# Interface edits in a minibinder for a DUF7793 domain protein

The binder covers a patch of the DUF7793 domain-containing protein from Micrococcaceae where glycine-containing loops lie beside a helical surface with exposed nonpolar side chains. It is a 69-residue minibinder that meets this patch with a loop and two helices. All structures and effects described here are computational predictions rather than measurements, and real binding may differ.

Target sequence: MTNSTEANVCVGHIREGVSRITLRPGARVTEEDGIRTREQLLALTGGARGGVLLDITGVGSVSREAIRVYSSAATVSAFAILGSTPVDRVIAHGLLGLPLPACPSEYFTDEDEALNWLQSVTG

Starting binder sequence: SPYVERFSLQEQLEAFQRVYARRHGRPPSMAILFRLNRLIARNARRLSEVETVAELEAFFRAEIRKHFN

In the starting model, the backbone of binder Glu5 and Arg6 hydrogen-bonds to target Arg28, and that of binder Leu9 and Gln10 to the backbone of target Gly60. Binder Leu13, Leu33, Phe34 and Asn37 gather around target Val90. Each design is compared with the working design, the best so far, which is initially the starting sequence.

Design 1. S8E/L13R: predicted binding deteriorates sharply versus the working design. Binder Ser8, in the loop, lies against target Arg28 and Gly60, while Leu13, in the binder's first helix, rests on target Val87 and Val90. The variant cannot be placed reliably on the target. A charged arginine probably suits those valines poorly, although the effects of the two edits cannot be separated. Neither is kept.

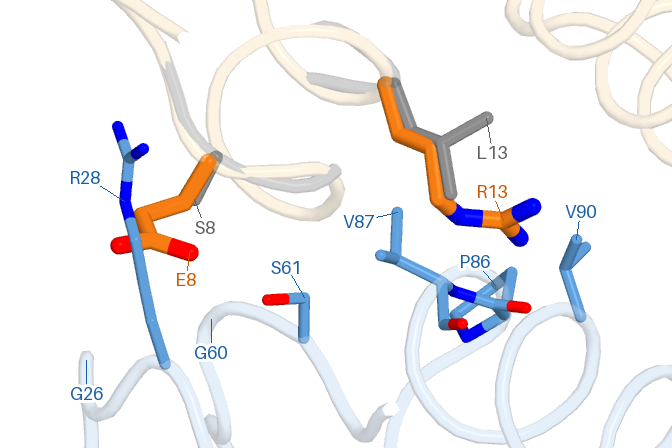
S8E/L13R laid onto the earlier design's pose, with old side chains in gray, new ones in orange, and target Gly26, Arg28, Gly60, Ser61, Pro86, Val87 and Val90 in blue. Only one of the repeated predictions is pictured each time, with dashes for its possible hydrogen bonds; some don't hold up in repeat predictions, and the text doesn't count them.

Design 2. E5S is predicted to make the binder engage the target far less well. Binder Glu5, in the loop, bonds to target Arg28 through its backbone, and the serine variant has no dependable binding pose. Losing a negative charge near the arginine might matter in this sequence, but serine has the same backbone, so the contacts do not explain the result. Glu5 stays.

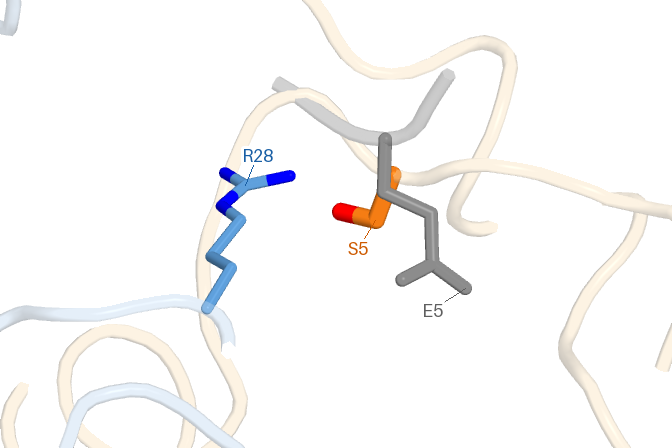
E5S laid onto the earlier design's pose, with target Arg28.

Design 3. With R6Y/M30I, the modelled association with the target seems to deteriorate greatly. Binder Arg6 makes a backbone hydrogen bond from the loop to target Arg28, and Met30, in the binder's second helix, lies across target Pro86 and Arg89. The edited binder's placement is uncertain. Branched isoleucine may lack methionine's reach, or tyrosine may disturb the loop. Both edits are dropped.

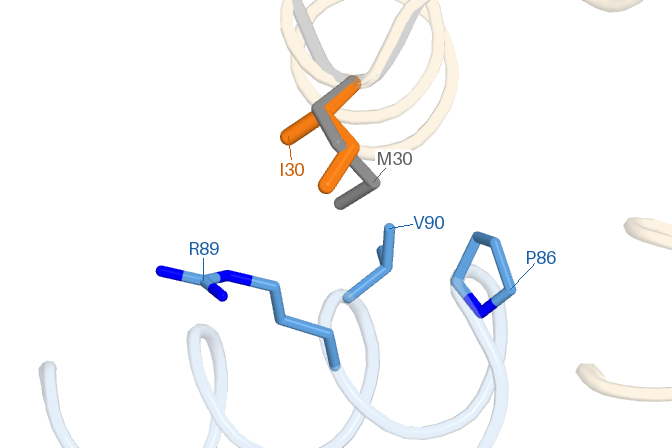
M30I laid onto the earlier design's pose, with target Pro86, Arg89 and Val90.

Design 4. N37A: computed binding falls far below that of the working design. Asn37, in the binder's second helix, touches target Val90, and with alanine there no convincing complex emerges. A lone methyl group is probably too short to cover this part of the target helix. The edit is not kept.

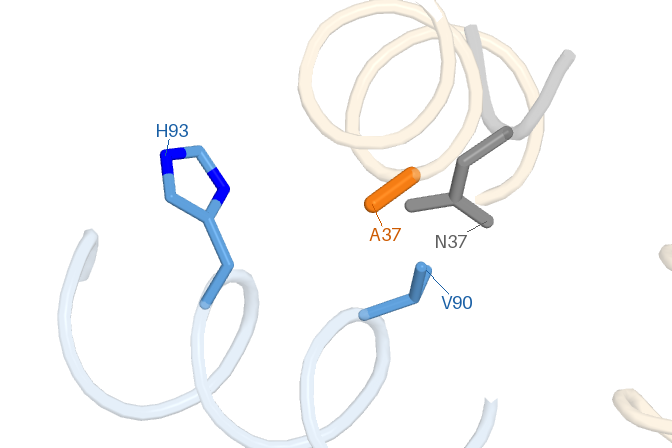
N37A with target Val90 and His93.

Design 5. S8T/N37Y is expected to make the binder hold the target far better. In the binder loop, Thr8 meets target Arg28 and Gly60 just as serine does. Binder Tyr37 retains the contact with target Val90 and extends to Gly94. A helical glycine leaves an open surface on which an aromatic ring can lie, which plausibly helps, though the gain belongs to the pair of edits. This becomes the working design.

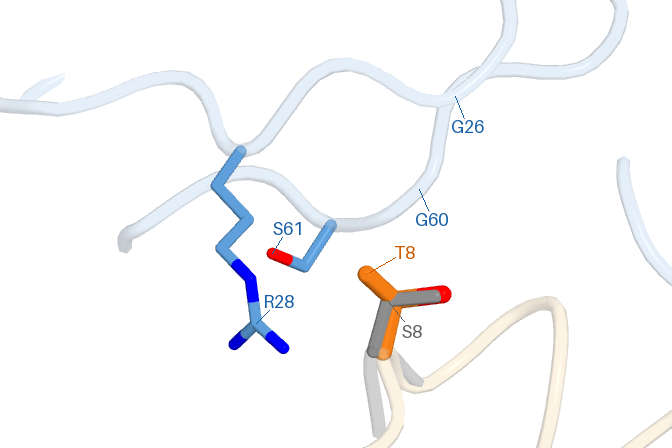
S8T with target Gly26, Arg28, Gly60 and Ser61.

Design 6. With L9Y, the predicted association seems to weaken severely. Position 9, in the binder's first helix, keeps its backbone hydrogen bond to target Gly60, but its side chain exchanges target Ile91 for Ser61. Binder Leu33 also loses a contact that it makes with target Pro86 in the working design. The larger, more polar tyrosine apparently cannot reproduce leucine's nonpolar fit, and Leu9 stays.

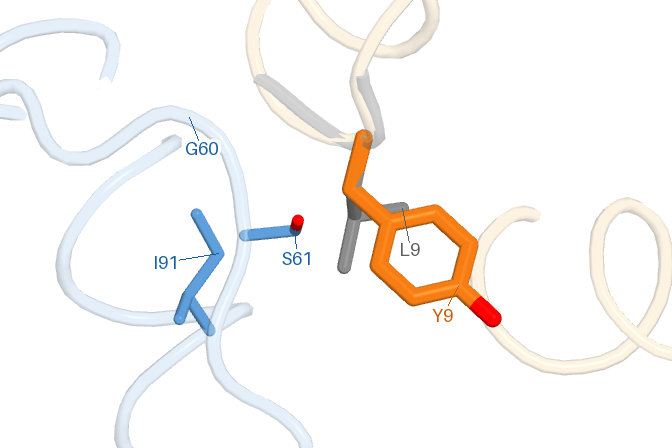
L9Y with target Gly60, Ser61 and Ile91.

Design 7. E5S: predicted binding improves over the working design. Binder Ser5 makes the same backbone hydrogen bond to target Arg28 as glutamate, so the contacts offer no reason for the gain. The same edit fares very badly in design 2, before Thr8 and Tyr37 are present, so its effect depends on the surrounding sequence. E5S joins S8T/N37Y in the working design.

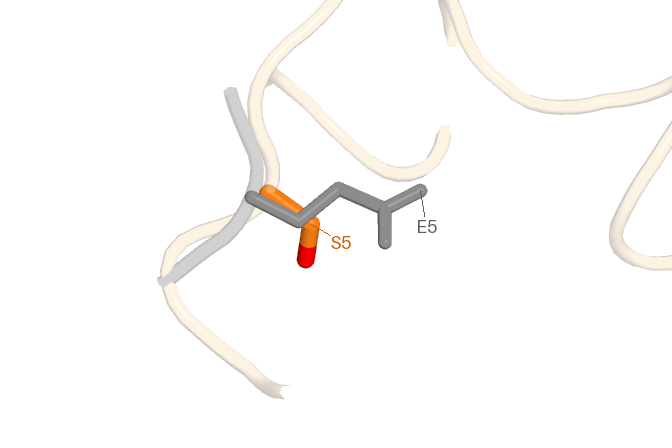
E5S, with no target residue close enough to be drawn.

Design 8. F7A/L13F makes the binder far worse at binding in the model. Binder Phe7, in the loop, only grazes target Arg28, whereas binder Leu13 sits against target Val87 and Val90. No trustworthy pose is found after the edits. A rigid ring at position 13 may crowd the valines, but the removal of the ring at position 7 could also contribute. Neither edit is carried forward.

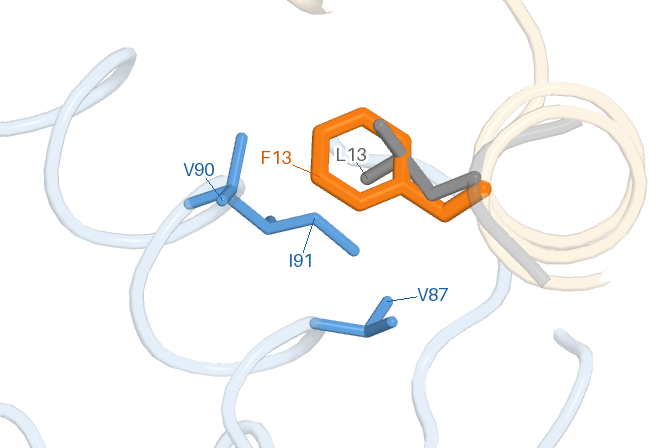
L13F laid onto the earlier design's pose, with target Val87, Val90 and Ile91.

Design 9. With L13V, the computed association seems to deteriorate sharply. Binder Val13 still reaches target Val87 but no longer Val90. Binder Phe34 also loses target Val90, while binder Tyr37 gains a contact with target His93. Valine is nonpolar but shorter than leucine, which suggests that position 13 needs length as well as hydrophobicity. Leu13 is retained.

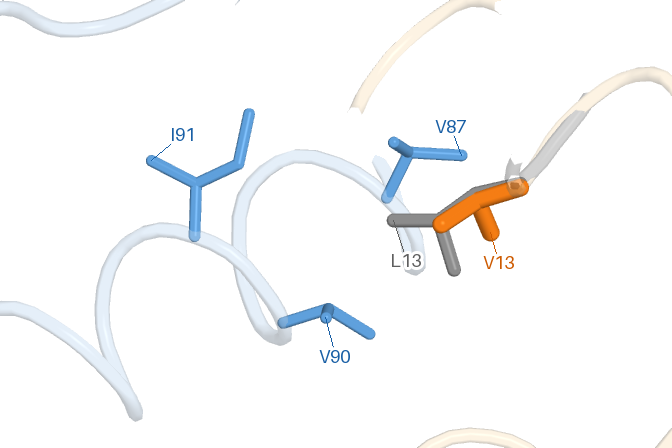
L13V with target Val87, Val90 and Ile91.

Design 10. L13V/F34L: modelled binding is much weaker than in the working design. Binder Val13 again touches only target Val87. In the binder's second helix, Phe34 spans target Arg89, Val90 and His93, of which leucine keeps just His93, and binder Leu33 parts from target Pro86. The smaller side chains appear to leave the target helix less well covered. Since L13V is already very costly alone, the share due to F34L is unknown. Both edits are discarded.

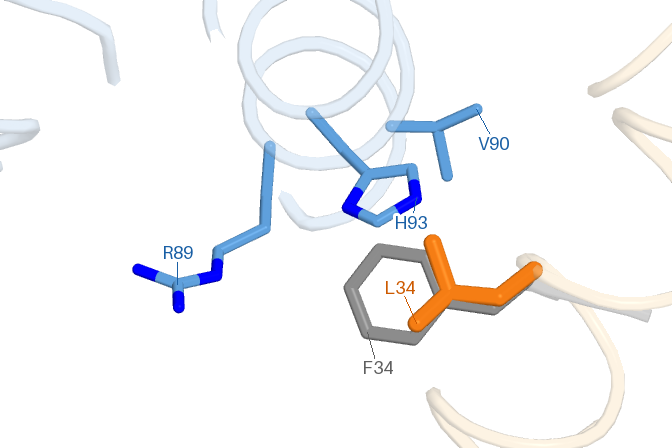
F34L with target Arg89, Val90 and His93.

Design 11. L39M is predicted to make little difference to how well the binder holds the target. Position 39 lies in the binder's second helix, and neither leucine nor methionine there makes a persistent contact with the target. An exchange between similarly sized nonpolar residues outside the contact surface is presumably easy to accommodate. The working design keeps Leu39.

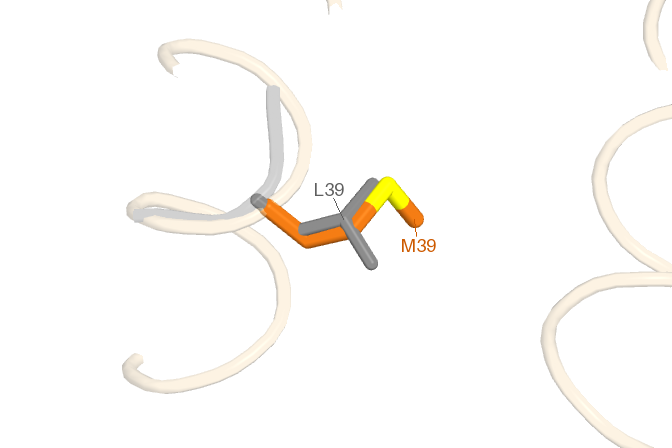
L39M, with no target residue near enough to be shown.

Design 12. With L13Q, the predicted association seems to suffer heavily. In place of the fit of binder Leu13 against target Val87 and Val90, the model offers no reliable arrangement. Glutamine is long enough, but its amide would find no hydrogen-bonding partner on the valine side chains, so polarity is the likely problem. The edit is dropped.

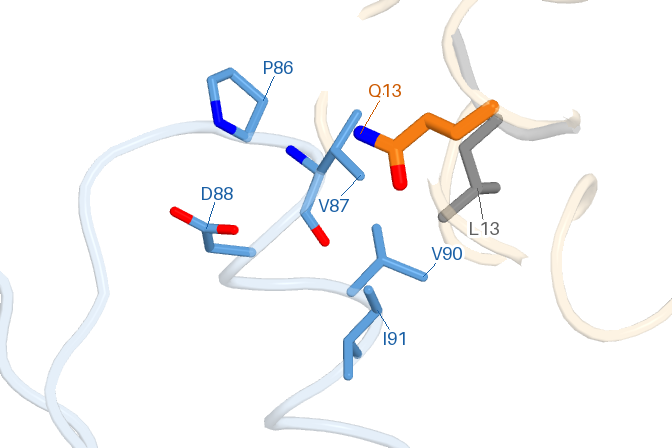
L13Q laid onto the earlier design's pose, with target Pro86, Val87, Asp88, Val90 and Ile91.

Design 13. Y37G: expected binding declines steeply versus the working design. Binder Tyr37 covers target Val90 and Gly94, and without it the binder's position is uncertain. Glycine removes the entire side chain and may also loosen the second helix. Together with N37A, this suggests that position 37 needs a side chain substantial enough to reach the target. Tyr37 stays.

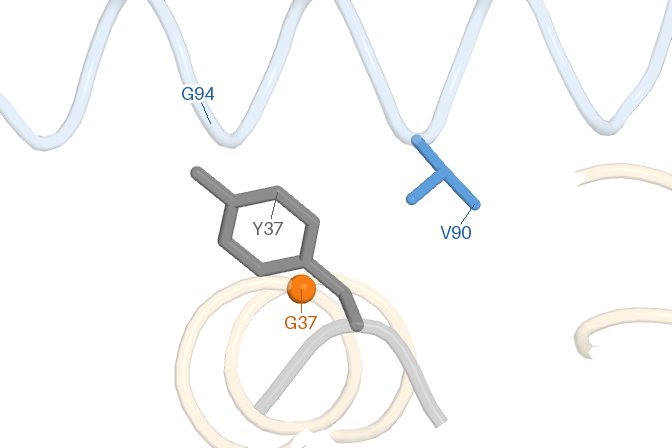
Y37G with target Val90 and Gly94.

Design 14. L13M leaves the binder's predicted binding about the same. Binder Met13 contacts both target Val87 and Val90, as leucine does, although binder Leu33 loses touch with target Val90. Methionine is long, flexible and nonpolar, which probably lets it fill much the same space. With no clear gain, the working design keeps Leu13.

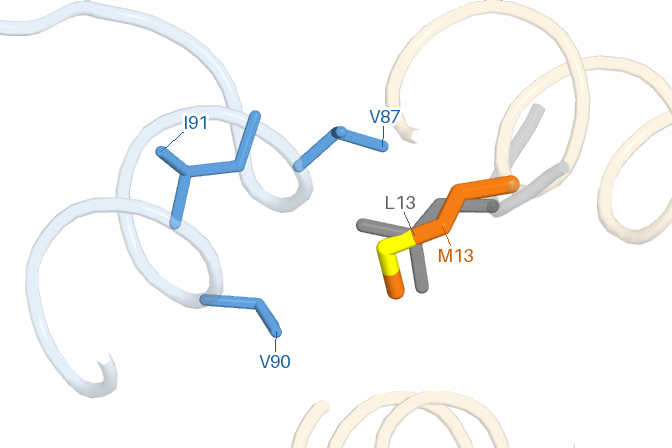
L13M with target Val87, Val90 and Ile91.

Design 15. With T8R/L13A, the modelled association seems to deteriorate greatly. Binder Thr8 lies against target Arg28 and Gly60, and binder Leu13 against target Val87 and Val90, but the variant cannot be positioned with confidence. The new arginine may repel target Arg28, and alanine is even shorter than the valine of design 9. Either could account for the loss, and neither is kept.

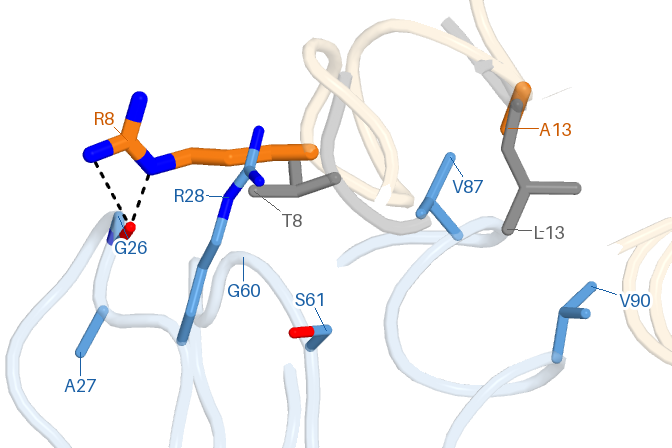
T8R/L13A with target Gly26, Ala27, Arg28, Gly60, Ser61, Val87 and Val90.

Design 16. E14I: computed binding deteriorates versus the working design. Position 14, in the binder's first helix, only brushes target Val87 with either side chain, and binder Leu33 loses its contact with target Pro86. Isoleucine thus adds nonpolar surface without adding packing, and it may shift how the helices sit on the target. Glu14 is retained.

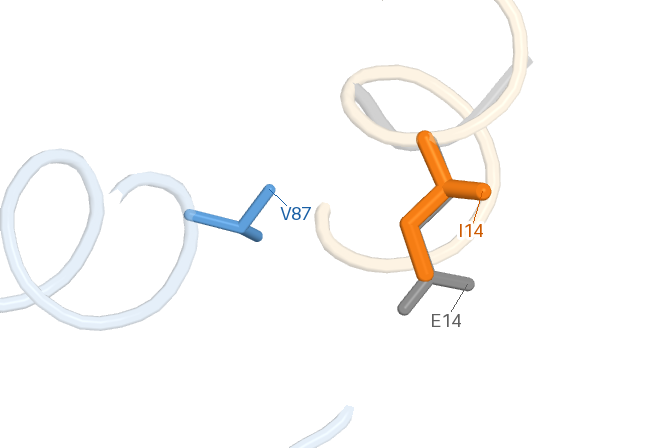
E14I with target Val87.

The best design overall is design 7, which carries E5S/S8T/N37Y. It is predicted to bind far better than the starting sequence, and its interface is modelled with confidence.

Final binder sequence: SPYVSRFTLQEQLEAFQRVYARRHGRPPSMAILFRLYRLIARNARRLSEVETVAELEAFFRAEIRKHFN

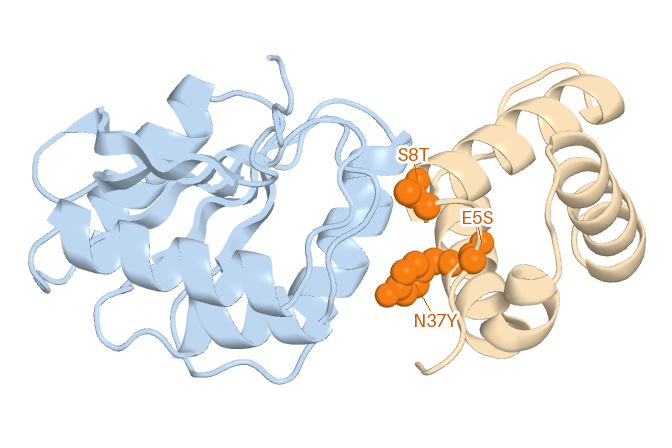
The whole final complex, with the target in pale blue, the binder in pale orange, and the side chains changed by E5S/S8T/N37Y as orange spheres.

At the target's loops, the predictions favor a binder that makes backbone hydrogen bonds: positions 5 and 6 to target Arg28, and positions 9 and 10 to target Gly60. Binder Gln10 also rests on target Gly58 and Val87. Leucine is preferred to tyrosine at position 9, where it reaches target Ile91. Position 8 accommodates a small serine or threonine, while charged residues there appear only in poorly ranked designs that also alter position 13. Serine at position 5 is favored with Thr8 and Tyr37 present, but not in the starting sequence.

On the target's helical surface, the predictions favor close nonpolar cover around Val90. Binder position 13 does best with leucine or methionine, which span target Val87 and Val90, and designs with shorter, polar, charged or aromatic residues there all fare far worse. In the second helix, the favored set is Met30 and Leu33 over target Pro86, Phe34 across target Arg89, Val90 and His93, and Tyr37 reaching target Gly94. The predictions argue against shrinking position 37 to alanine or glycine, and against placing isoleucine at the rim of the interface at position 14.